# Changing a minibinder against acylphosphatase

The starting design is a helical minibinder of 63 residues. Its first and third helices rest against a helix and nearby loops of the target, an acylphosphatase from Ditrysia. All structures and binding effects here are computed, not measured.

Target: MNSLLIITTVTSCLRLSSFSAATTVPMALRSVDFEVFGRVQGVFFRKYTKDQAEKLALKGWCRNTSKGTVEGQMQGPSDKVETMMNWLKTTGSPSSQIDKANFKNDKEISEYTFSNFDIRRDN

Starting design: QKPSFKELYDRGEDILEMKDKVEKLIEMVEVLNEMKKYYGNSKYAKKVMVEFVELMLDDMGLN

Predicted starting complex, target first:
Amino acid sequence: MNSLLIITTVTSCLRLSSFSAATTVPMALRSVDFEVFGRVQGVFFRKYTKDQAEKLALKGWCRNTSKGTVEGQMQGPSDKVETMMNWLKTTGSPSSQIDKANFKNDKEISEYTFSNFDIRRDN
Amino acid sequence: QKPSFKELYDRGEDILEMKDKVEKLIEMVEVLNEMKKYYGNSKYAKKVMVEFVELMLDDMGLN
């Protein structure tokens, strides 16, 4: 048995296994904090954010801030988090006007720390 | 004793989170009547009232 052939075969098997297993991890969870700037208060931004998050099966929360932004936290599969990030940057509620969206504390997590997506009051 | 528009808006948003559709509808009609009574000439308030109605129709599966 040629040593090069054995090494190539094992490497190919590992690549196929790694490719098959590593191209996506549907259950890998991601947590991202966000803050959205613009005309985003008094325009149902939190309601539409909750509805969109529920459509994407994301967990977390959002609230109005005293400085006129909407802030929150979202958790879920990375592809759904990416979809939500794009929505927060480009779409929002029908009457909103988004100036920018900032994202921070973007990390992989091992489990959800929220059971639903809630609108928070007071702050 | 005229409620501020912000108070009415916040009440309307809280009502949207209610689970019981009949109670939600009854309470929303009350808020919308107050908005119309005190703020019915405001262009912004009219847009808000329309959006509340649209959101209620979505909840009932009518849109």

The binder's Tyr9, Val48, Glu51, Phe52 and Leu55 surround the target's Phe44. Along helix 1, Glu13, Asp14 and Glu17 form salt bridges with the target's Arg46, Arg121 and Lys50, respectively.

## G40P and F52M

The binder's Gly40 lies in a loop with no lasting target contact, while Phe52 in helix 3 touches the target's Phe44. How should this pair rank against the starting design? Above it in predicted binding, so both changes stay.

Met52 still touches that ring, and the binder's Glu13 and Leu16 join it. Flexible methionine may fit better, or proline may stiffen the loop, but their effects cannot be separated.

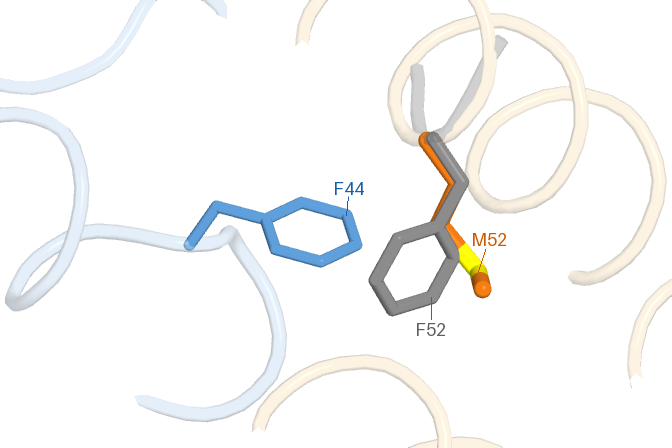
F52M beside the target's Phe44, with the old side chain gray, the new one orange and target residues blue. Here and below, any dashes link polar atoms that lie close in one sampled model; a bond that most other predictions lack is treated as absent in the text.

## D14P

Asp14 in helix 1 pairs with the target's Arg121. Can I order D14P without worrying about losing binding? No, predicted binding drops sharply.

Pro14 makes no lasting contact. Proline also lacks the backbone NH that a helix needs, so it probably distorts this one.

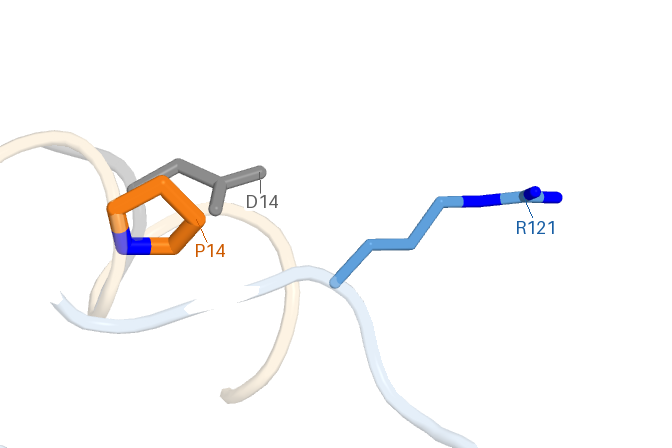
D14P near the target's Arg121.

## V48A and D59S

In helix 3, Val48 touches the target's Phe44, and Asp59 pairs with the target's Lys47 while lying near its like-charged Asp51. Does this pair reduce binding? Yes, greatly, in the prediction.

The binder can no longer be placed reliably. Less nonpolar bulk, the missing charge or both could be responsible.

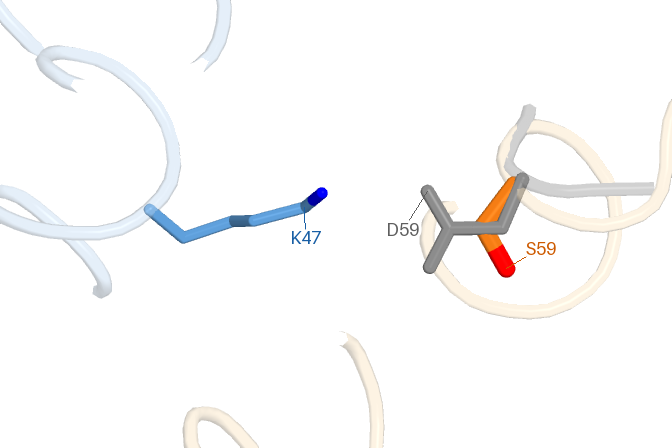
D59S near the target's Lys47.

## D14L

Asp14 still holds its salt bridge to the target's Arg121. Is the D14L design going to bind worse? Yes, it is predicted to, so aspartate stays.

Leu14 finds no steady partner in this pose, so the salt bridge seems to be given up for nothing.

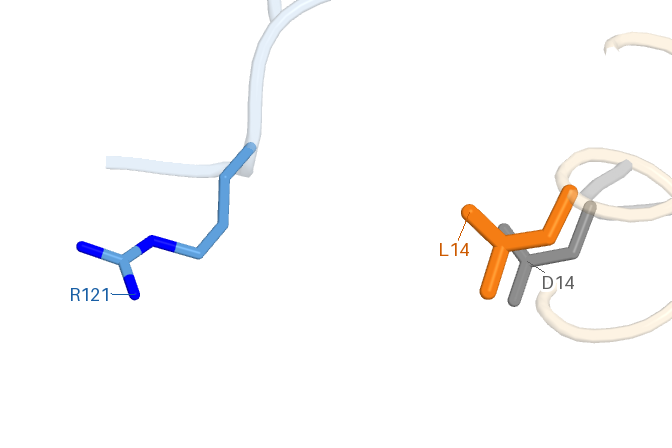
D14L near the target's Arg121.

## Y9I and L55F

Tyr9 in helix 1 touches the target's Gly42 and Phe44 and hydrogen-bonds to the backbone of its Val43 and Phe44. Leu55 in helix 3 lies against the target's Phe44, Lys47 and Tyr48. Where should this pair rank against the best design so far? Higher in predicted binding, and both changes carry forward.

Ile9 and Phe55 keep the packing partners, though the tyrosine's hydrogen bonds go. The binder shifts, bringing its Lys6 onto the target's Gln41 and Gly42, while its Asp59 loses its salt bridge. A smaller residue at 9 and a ring at 55 may together seat it better.

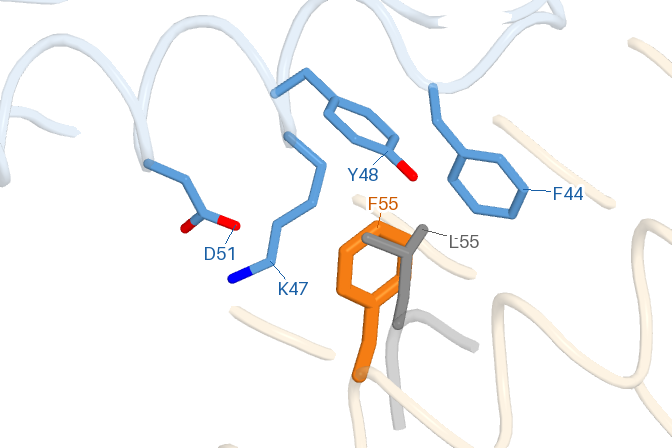
L55F with the target's Phe44, Lys47, Tyr48 and Asp51.

## D14L with Ile9 and Phe55

In the shifted pose, Asp14 rests against the target's Arg121 and forms salt bridges with both it and Arg46. Can I order D14L here without fear of losing binding? Yes, binding is expected to improve, and leucine is kept.

Leu14 now packs against the target's Arg121, whose long side chain offers nonpolar surface. The shift probably brought that surface within reach, which would explain why the same change failed earlier.

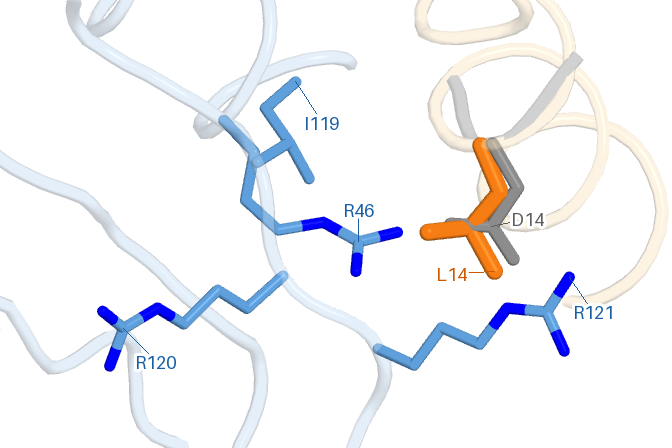
D14L with the target's Arg46, Ile119, Arg120 and Arg121.

## K6L and I9V

In helix 1, Lys6 touches the target's Gln41 and Gly42 and hydrogen-bonds to the glutamine. Ile9 covers the target's Gly42, Val43 and Phe44. Does this pair reduce binding? Yes, the predicted loss is large.

Leu6 keeps only its packing with Gln41, and Val9 no longer reaches Val43. The binder's Asp10 and Glu13 also lose hydrogen bonds, suggesting that one or both changes loosen the hold on this loop.

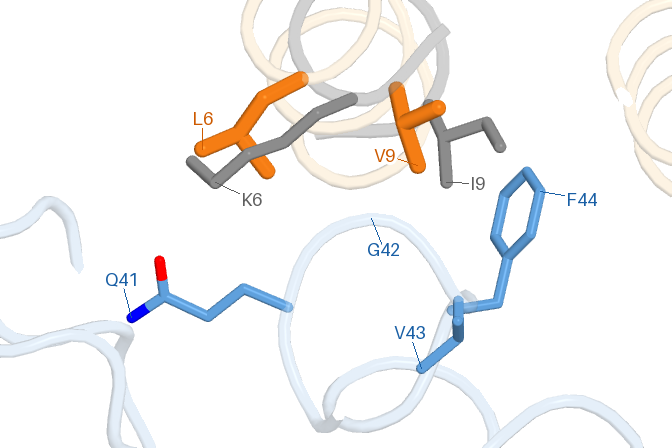
I9V and K6L along the target's Gln41, Gly42, Val43 and Phe44.

## D10N and F55W

Asp10 in helix 1 forms a salt bridge with the target's Arg46 and hydrogen bonds with that arginine, Asn64 and the Gly42 backbone. Phe55 lies against the target's Phe44, Lys47 and Tyr48. Will this design bind worse? Yes, far worse by prediction.

Asn10 keeps the hydrogen bonds but not the salt bridge. Trp55 keeps its partners, but the binder's Glu51 loses contact with the target's Phe44 and Tyr48. Lost charge, crowding or both may be the cause.

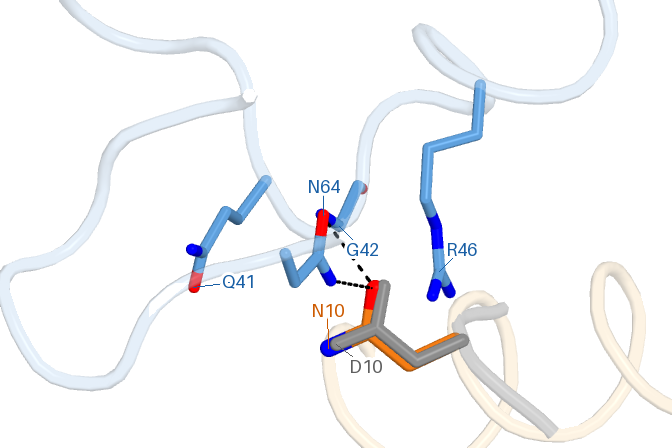
D10N with the target's Gln41, Gly42, Arg46 and Asn64.

## F55E

Phe55 covers the target's Phe44, Lys47 and Tyr48. How should F55E rank against the best design so far? Far below it in computed binding.

No dependable pose emerges. Glutamate probably suits this largely aromatic patch poorly, even with a lysine nearby.

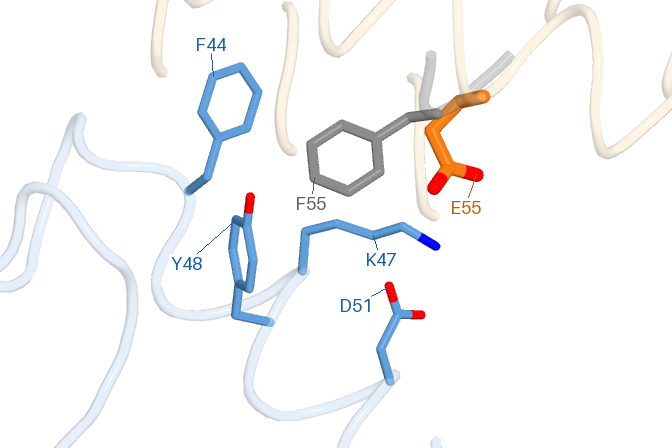
F55E overlaid on the earlier pose, with the target's Phe44, Lys47, Tyr48 and Asp51.

## D10Y and E17V

Asp10 links the target's Gly42, Arg46 and Asn64. Glu17, further along helix 1, pairs with the target's Lys50, touches its Ile119 and hydrogen-bonds to that residue's backbone. Is this pair safe to order without losing binding? No, a steep drop is predicted.

The binder's position becomes uncertain. Both changes remove an acid facing a basic residue, and either could matter.

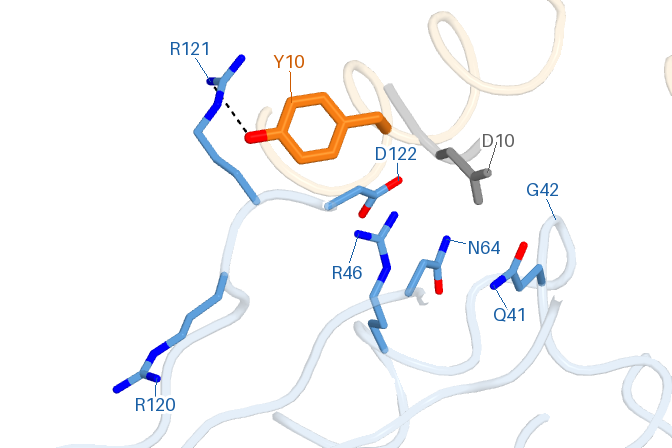
D10Y among the target's Gln41, Gly42, Arg46, Asn64, Arg120, Arg121 and Asp122.

## L14A

Leu14 leans on the target's Arg121. Does L14A reduce binding? Yes, substantially, according to the prediction.

Ala14 makes no lasting contact, and the binder's Ile9 and Asp10 lose some of theirs. Alanine suits helices, so the likelier problem is its short reach.

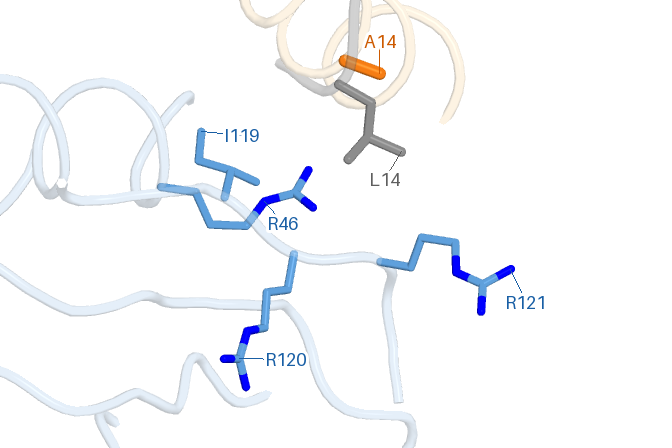
L14A with the target's Arg46, Ile119, Arg120 and Arg121.

## I9F

Ile9 fits against the target's Gly42, Val43 and Phe44. Is the I9F design going to bind worse? Yes, much worse, as modelled.

Phe9 touches the same residues, but the binder's Lys6 leaves the target's Gln41 and Gly42 for its Asp122. The larger ring may push this end of the helix out of place.

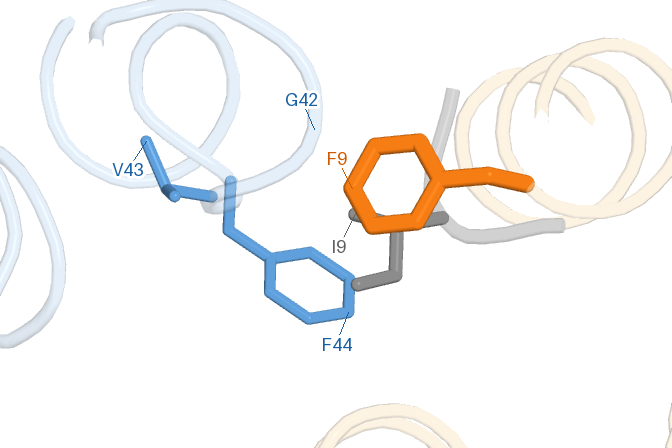
I9F against the target's Gly42, Val43 and Phe44.

## E13R

Glu13 in helix 1 touches the target's Phe44, pairs with its Arg46, and hydrogen-bonds to the backbone of its Phe45, Arg46 and Lys47. Where should E13R rank against the best design so far? Far lower in predicted binding.

The model cannot settle on a pose. Glutamate probably caps the start of the target's helix, where backbone NH groups favor a negative charge. Arginine cannot accept those bonds with its side chain and would face another arginine.

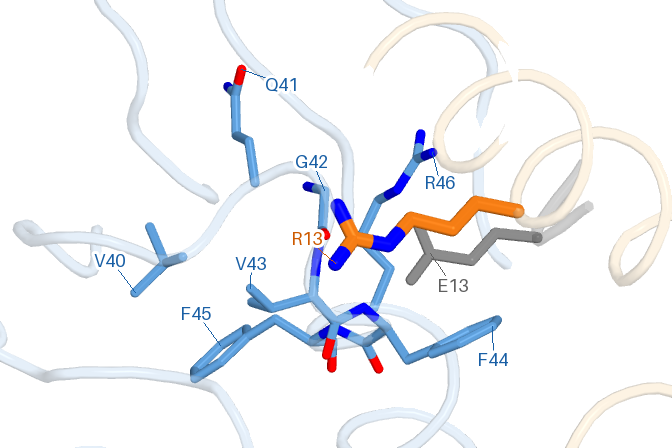
E13R overlaid on the earlier pose, with the target's Val40 through Arg46.

## L16E and F55E

Leu16 in helix 1 touches the target's Lys47, as does Phe55, which also meets the target's Phe44 and Tyr48. Can I order this pair without worrying about binding? No, binding is expected to fall heavily.

There is no reliable pose. F55E alone already did this, so the result says little about Leu16.

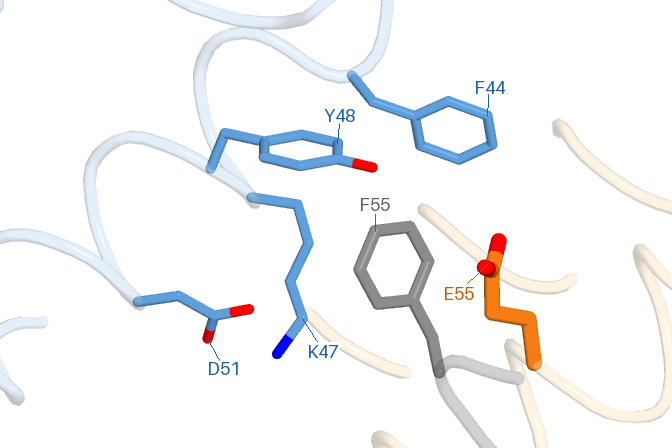
F55E overlaid on the earlier pose, beside the target's Phe44, Lys47, Tyr48 and Asp51.

## L14R

Leu14 packs against the target's Arg121. Does L14R weaken binding? Yes, the computed loss is large.

Arg14 finds no steady partner, and the binder's Lys6 and Asp10 lose hydrogen bonds. A positive charge is probably unwelcome among the target's arginines.

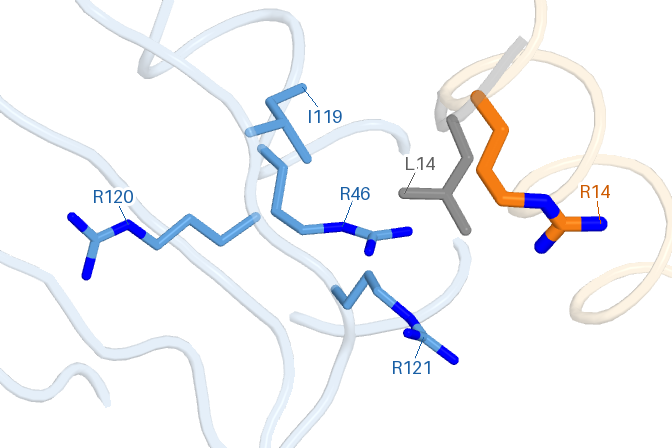
L14R with the target's Arg46, Ile119, Arg120 and Arg121.

## D10E and V48I

Asp10 bonds to the target's Gly42, Arg46 and Asn64, while Val48 touches its Phe44. Will this design bind worse? Yes, far worse in the prediction.

Ile48 still meets Phe44. Glu10 keeps only the bond to Asn64 and sits near the target's like-charged Asp122. The longer acid may overshoot its site, although V48I could contribute.

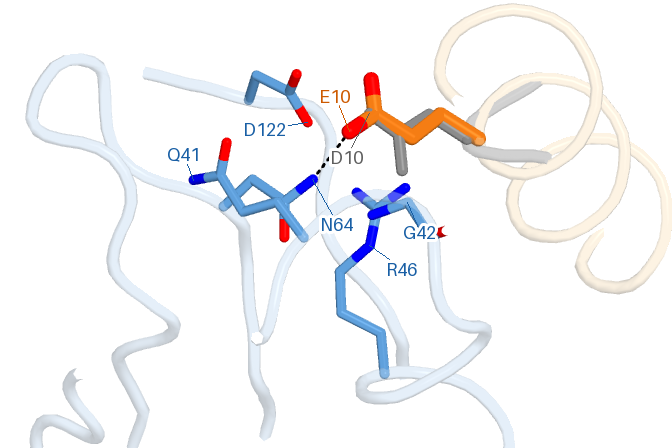
D10E with the target's Gln41, Gly42, Arg46, Asn64 and Asp122.

## I9K and E17T

Ile9 lies on the target's Gly42, Val43 and Phe44, and Glu17 spans its Lys50 and Ile119. How should this pair rank against the best design so far? Far beneath it in predicted binding.

No trustworthy pose results. The cause could be the charge added at a nonpolar contact, the shorter neutral residue at 17, or both.

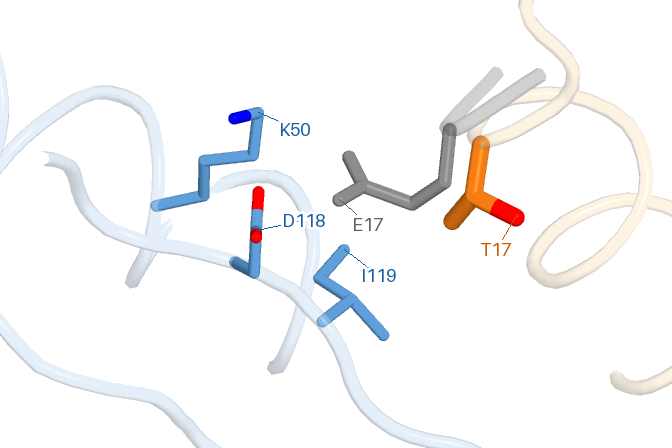
E17T with the target's Lys50, Asp118 and Ile119.

## E17Q

Glu17 pairs with the target's Lys50 and bonds to its Ile119 backbone, but also sits near its like-charged Asp118. Can I order E17Q without risking binding? No, predicted binding falls sharply.

Gln17 keeps the Ile119 contacts but loses Lys50, and the binder's Ile9 and Asp10 each lose a contact. Since the shape barely changes, the salt bridge appears to outweigh any repulsion from Asp118.

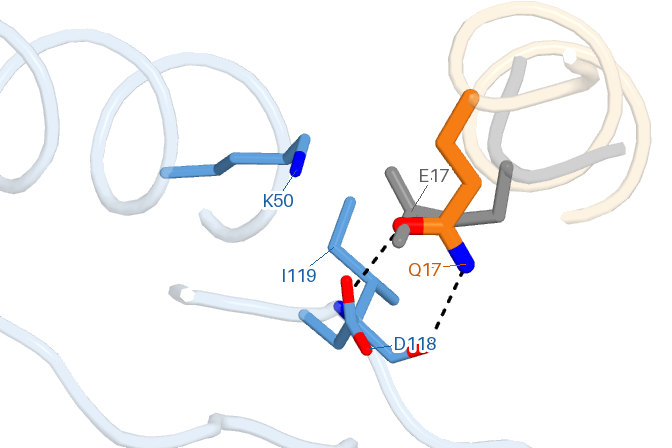
E17Q with the target's Lys50, Asp118 and Ile119.

## What this target wants

The best design overall carries Y9I, D14L, G40P, F52M and L55F. It has a confidently modelled interface and is predicted to bind far better than the start.

Final design: QKPSFKELIDRGELILEMKDKVEKLIEMVEVLNEMKKYYPNSKYAKKVMVEMVEFMLDDMGLN

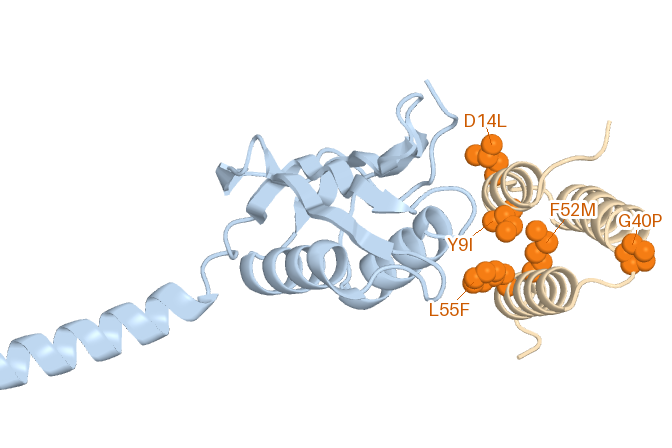
The final complex, with the target pale blue, the binder pale orange and the side chains that differ from the start as orange spheres.

The predictions favor a nonpolar cradle for the target's Phe44, built from the binder's Ile9, Val48, Met52 and Phe55. They also favor acids along helix 1: Glu13 at the start of the target's helix, Glu17 facing its Lys50 and, on evidence from paired changes only, Asp10 beside its Arg46. The binder's Lys6 holds the target's Gln41, and leucine at 14 suits the target's Arg121, though only once Ile9 and Phe55 are present.

They disfavor an acid at binder position 55, phenylalanine at 9, arginine at 13, a neutral amide at 17, and proline, alanine or arginine at 14. When the pose shifts, a change that failed earlier can be worth trying again.